User: A helical histidine sits amid the binding site on this target, a DUF982 domain-containing protein from Rhizobiaceae. How does this 86-residue minibinder meet it?

Target: MLVNRWEKPLILERDGLRVTITSTEEGVNWLAHEPGQANQAWQHAWQTCRAVHEGRLPAEEARSAVLLAAANRRH

Starting binder: SNAPIDYIKSMIVFFVLMVKNQAKDEKLAEKLIKTFLKKVAKIFSKYKEELENAKTEEERDKVWEKIVDEVREVYKELLWLFEKLQ

Reply: Binder helices 1 and 3 both touch that histidine, H53. All structures and binding outcomes here are computed predictions, not measurements. Each variant builds on the running best, initially this design.

User: Would K76N disrupt predicted binding?

Reply: Yes, modelled binding is weaker. K76, on binder helix 3, rests against target E54, whereas the variant has no reliable pose. Asparagine may lack the reach or charge to suit that glutamate.

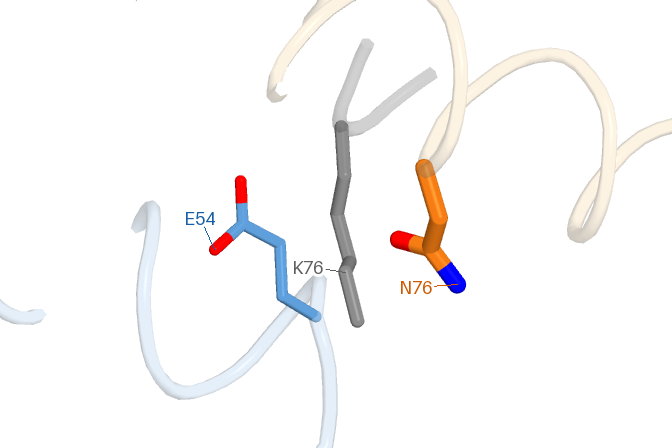
K76N beside target E54, with the old side chain gray, the new one orange and target residues blue. Only one of the repeated predictions is pictured each time, with dashes for its possible hydrogen bonds; only those that persist from model to model count as bonds in the text.

User: Does the L17S variant retain less predicted affinity than the running best?

Reply: No, it is predicted to hold far more and becomes the running best. On helix 1, leucine touches target V28 and N29, while serine touches W46. Binder R72 also gains contact with target H53. The smaller residue may let the binder settle better.

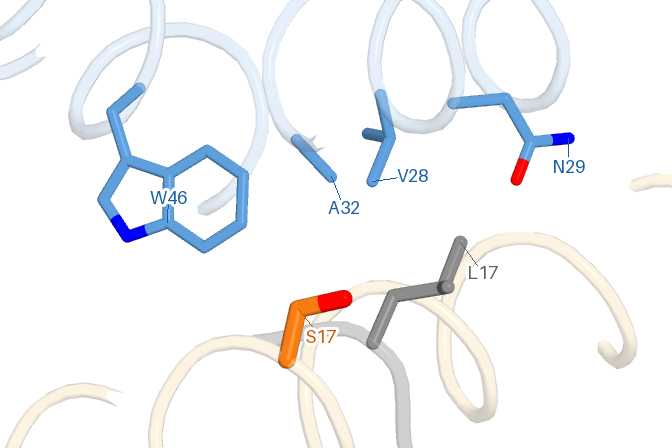
L17S with target V28, N29, A32 and W46.

User: Does S10K reduce computed affinity?

Reply: Yes, computed affinity drops sharply. S10, on helix 1, hydrogen-bonds to the target's H53 and E25 backbone. The lysine variant cannot be placed confidently, perhaps because it crowds this spot.

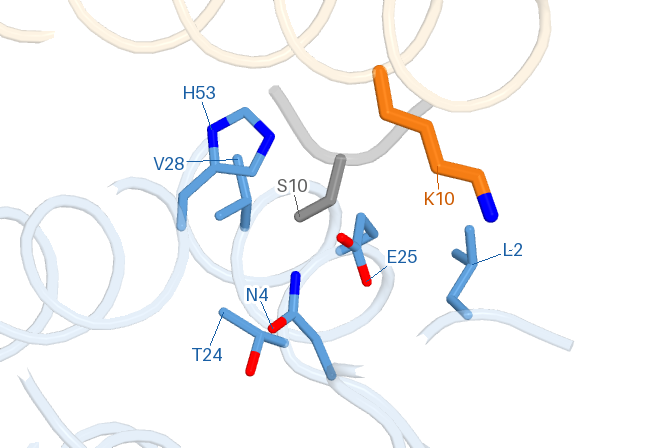
S10K with target E25, V28 and H53.

User: Do S10P and E83S weaken the modelled interaction?

Reply: Yes, it is predicted to weaken greatly, leaving the pose uncertain. Proline removes the S10 hydroxyl and may distort helix 1, while E83S removes helix 3's salt bridge to target R50. Either could be responsible.

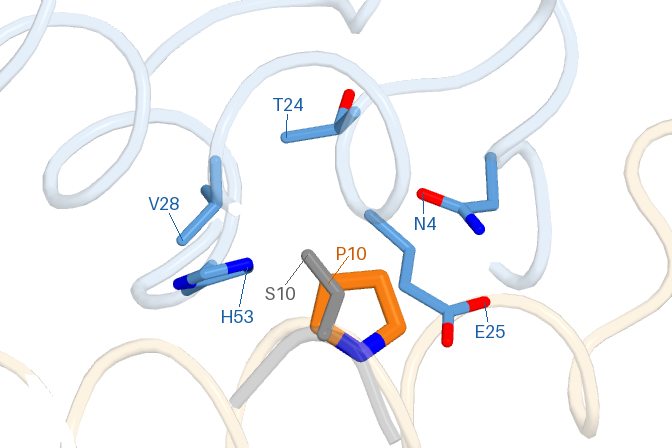
S10P laid onto the earlier pose, near target E25 and H53.

User: Determine whether predicted binding rises after Y7F and F14L.

Reply: No, it falls steeply in the prediction, with no dependable pose. On helix 1, Y7 touches target N4 and hydrogen-bonds to the V52 and H53 backbone, while binder F14 nestles among target V28, W46, C49, R50 and H53. A hydroxyl and a ring disappear together, so their effects cannot be separated.

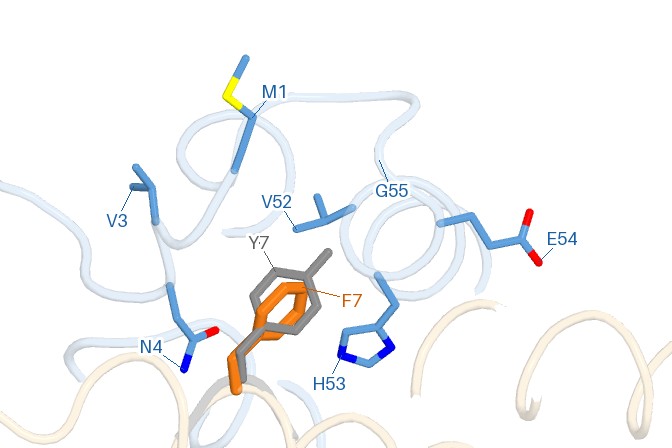
Y7F laid onto the earlier pose, near target N4, V52 and H53.

User: Would F14S alone disrupt modelled binding?

Reply: Yes, severe disruption is predicted, and no clear pose emerges. Serine probably cannot fill the largely nonpolar space that phenylalanine occupies between target V28, W46 and H53.

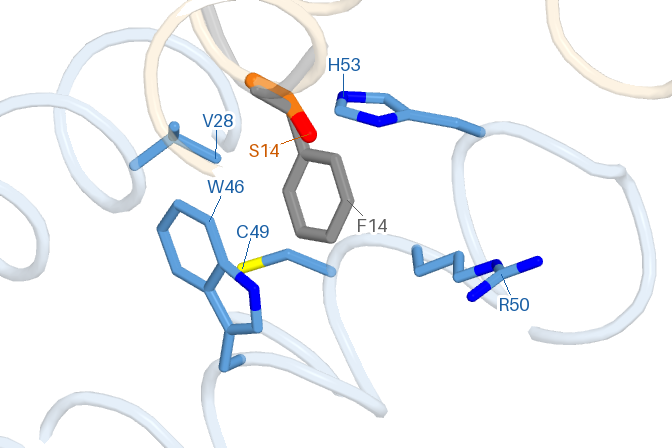
F14S laid onto the earlier pose, among target V28, W46, C49, R50 and H53.

User: Does the S10A variant retain less computed affinity?

Reply: Yes, it is expected to retain far less, and its placement is unresolved. Alanine is small but lacks the hydroxyl, suggesting that serine's hydrogen bonds to target H53 and E25 matter.

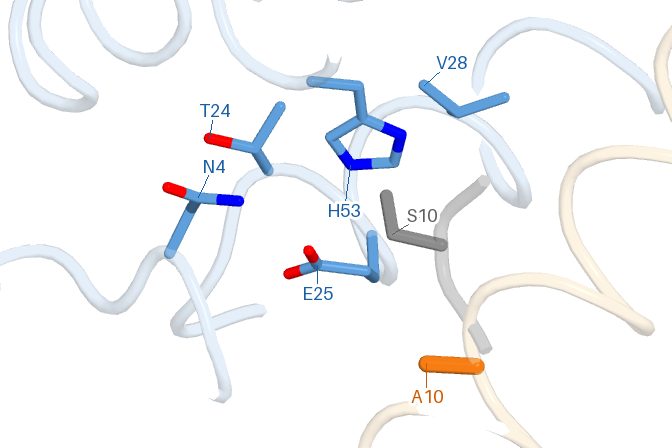
S10A with target E25, V28 and H53.

User: Does D6E reduce predicted affinity?

Reply: No, predicted affinity seems steady, and the running best stands. D6, on helix 1, lies near the similarly charged target E25. Glutamate keeps that charge and only grazes E25.

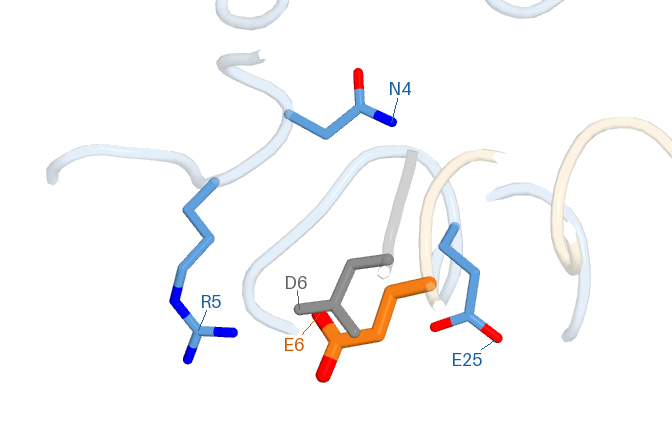
D6E with target N4, R5 and E25.

User: Do A3E and V13L weaken the computed interaction?

Reply: No, the modelled interaction tightens, and both helix 1 edits carry forward. Binder position 3 goes from brushing target L2 and N4 to brushing V3. Binder L13 keeps valine's contact with target V28 and adds N29 and A32. That broader packing may help, though neither edit is tested alone.

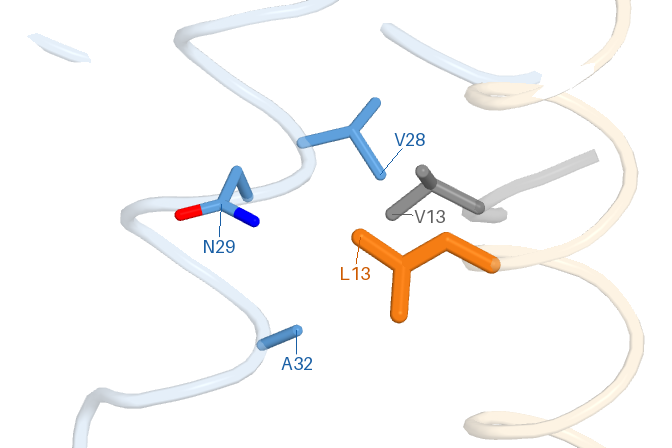
V13L with target V28, N29 and A32.

User: Determine whether modelled binding rises after S10T and L79E.

Reply: No, it is predicted to fall. Threonine touches target E25, V28 and H53 but loses serine's hydrogen bond to H53. On helix 3, E79 replaces leucine's packing against target R50 with a salt bridge. Binder E3 gains a bridge to target R5, but binder D6 nears the negative target E26, binder L13 leaves target N29, and binder R72 loses its hold on the target's H53 backbone and E54. The new bridges apparently cannot compensate.

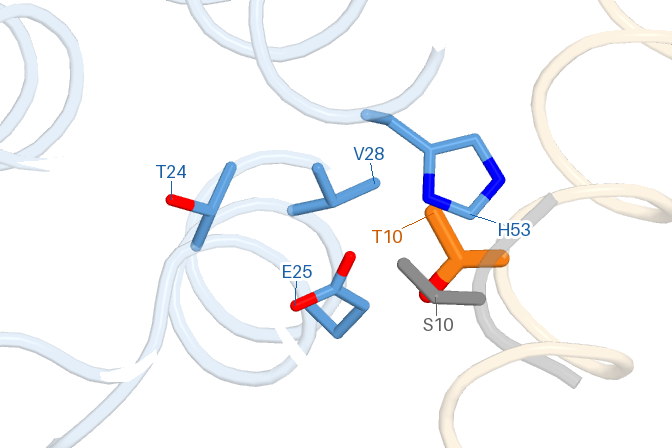
S10T with target E25, V28 and H53.

User: Would Y7Q with S10T disrupt predicted binding?

Reply: Yes, predicted binding suffers badly, with no trustworthy pose. Y7 lies against target L2, N4 and H53, and both original residues hydrogen-bond to H53. Losing the aromatic ring may compound a poorer fit at position 10.

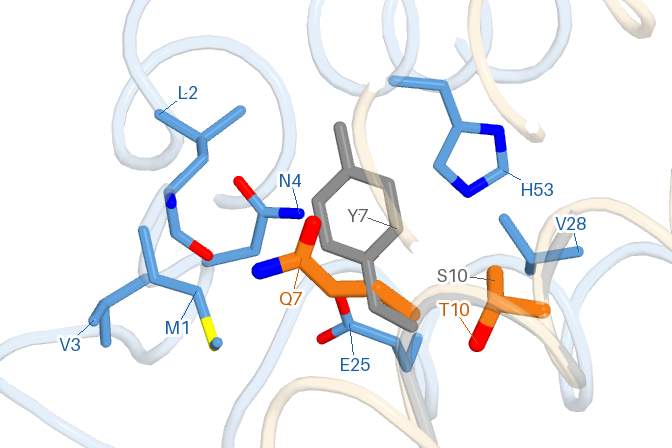
Y7Q and S10T laid onto the earlier pose, near target L2, N4, E25 and H53.

User: Does the variant with R72P and K76E retain less modelled affinity?

Reply: Yes, far less is predicted, and the pose changes. Both original helix 3 residues touch target E54, with arginine also bonding to the H53 backbone. Now P72 meets target A32 and H33, while binder E76 forms a salt bridge with target R14 and a hydrogen bond with N29. Helix strain from proline and repulsion from E54 could each disfavor the earlier arrangement.

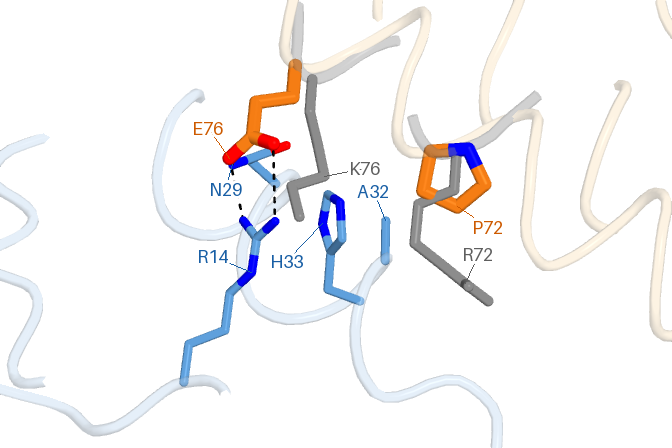
R72P and K76E near target R14, N29, A32 and H33, with the old binder laid onto the new pose.

User: Do M18Q and R72F reduce expected affinity?

Reply: Yes, expected affinity decreases greatly, and the pose is doubtful. M18, on helix 1, leans on target W46, which may suit polar glutamine less. Phenylalanine's side chain cannot replace arginine's hydrogen bond to the target's H53 backbone. Either loss could matter.

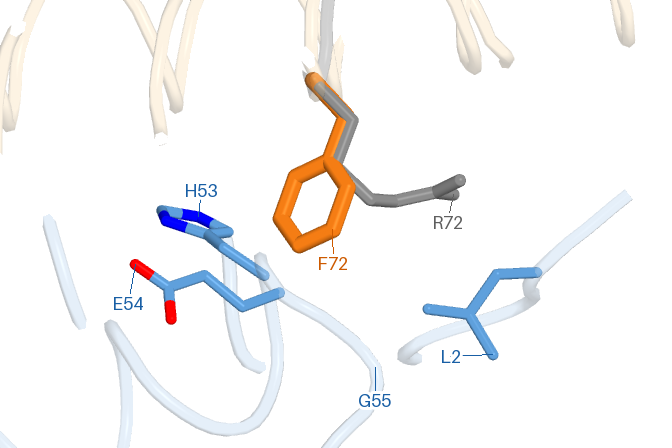
R72F laid onto the earlier pose, near target H53, E54 and G55.

User: Do L13T and K76N weaken the predicted interaction?

Reply: Yes, it weakens greatly in the model, which offers no firm placement. Threonine probably covers target V28, N29 and A32 less well than leucine. K76N, facing target E54, is already unfavorable alone in an earlier background, so L13T's share is unclear.

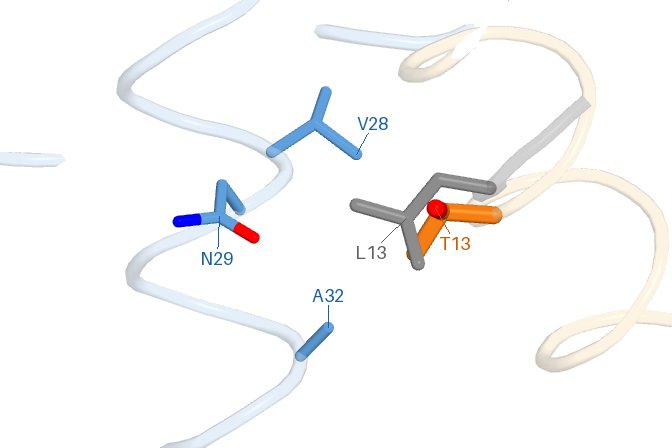
L13T with target V28, N29 and A32.

User: Determine whether computed binding rises after S10G.

Reply: No, computed binding falls sharply. Glycine loses the hydrogen bond to target H53 and scarcely reaches it or E25. Binder F14 also loses contact with H53, although binder Y7 gains a bond to the target's V52 backbone. Smallness alone seems insufficient.

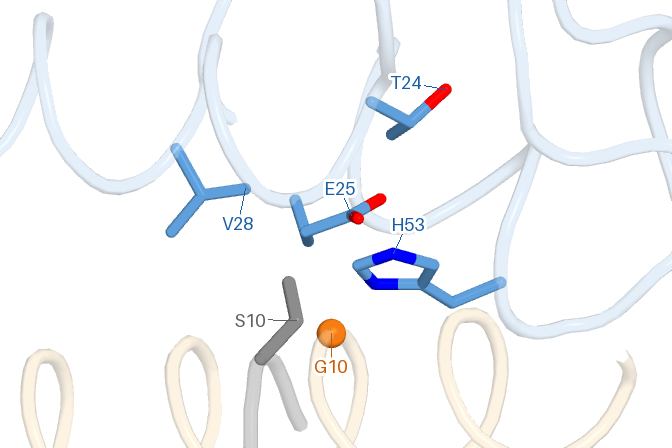
S10G with target E25, V28 and H53.

User: Would K76R disrupt modelled binding?

Reply: No, it enhances predicted binding and becomes the running best. Arginine keeps lysine's contact with target E54 and adds a hydrogen bond to its backbone, plausibly helped by its broad, donor-rich tip. Binder E3 also gains packing against target V3 and a salt bridge with R5.

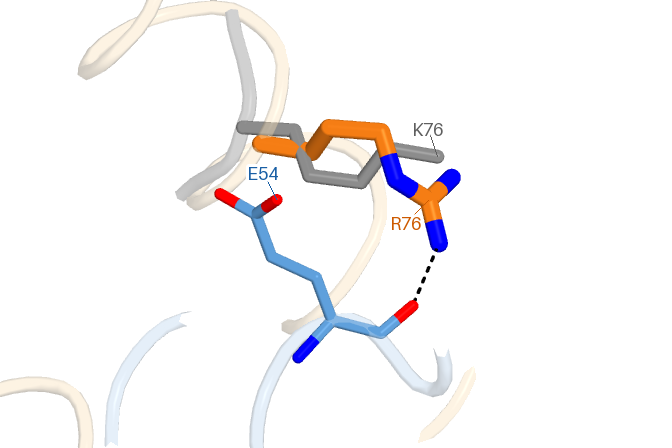
K76R beside target E54.

User: Does the S10N variant retain less predicted affinity than the running best?

Reply: Yes, it is predicted to retain far less, without a convincing pose. Asparagine can form hydrogen bonds, but may be too bulky to take serine's place between target E25 and H53.

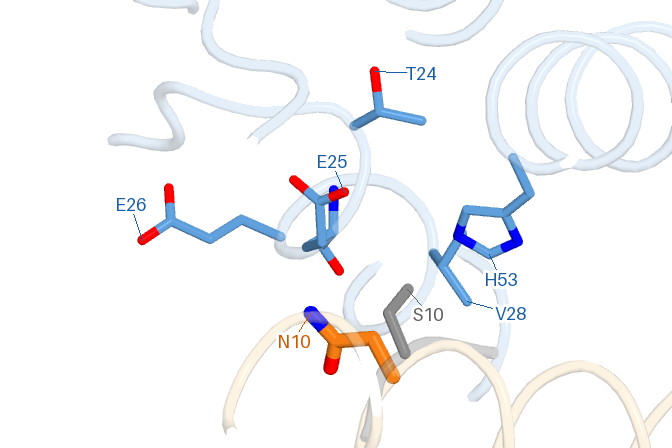
S10N laid onto the earlier pose, near target E25, V28 and H53.

User: Which design ranks highest overall?

Reply: The one carrying A3E, V13L, L17S and K76R. Its predicted binding is far better than the start's, and its interface is confidently modelled.

Final binder: SNEPIDYIKSMILFFVSMVKNQAKDEKLAEKLIKTFLKKVAKIFSKYKEELENAKTEEERDKVWEKIVDEVREVYRELLWLFEKLQ

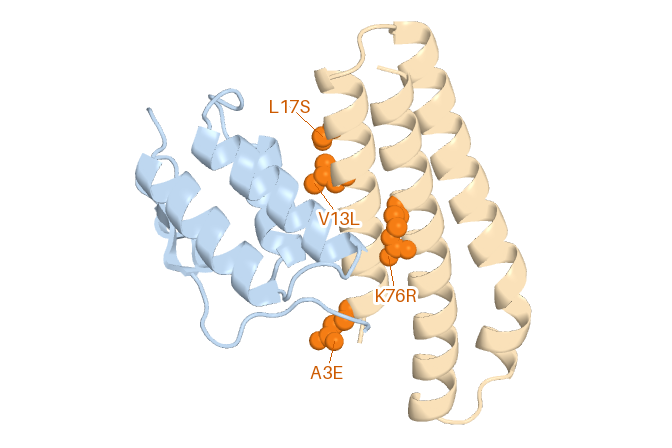
The whole final complex, with the target pale blue, the binder pale orange and side chains that differ from the start as orange spheres.

User: What does this target want from a binder?

Reply: The predictions favor surrounding target H53 with aromatic packing and hydrogen bonds, supplied by binder Y7, S10, F14, R72 and Y75. The evidence is clearest for serine at 10 and phenylalanine at 14. Y7 and R72 change only in pairs, and Y75 is never varied.

Along helix 1, they favor serine over leucine at 17, beside M18 and facing target W46. Binder L13 against target V28, N29 and A32 is favored jointly with binder E3 near target R5. On helix 3, they favor a long, positive side chain at 76, preferably arginine, against target E54, while binder L79 and E83 meet target R50.

They disfavor enlarging S10 or removing its hydroxyl, shrinking F14, and putting asparagine at 76. With less certainty, since these edits come in pairs, they also disfavor proline in the contacting helices and a negative charge facing target E54.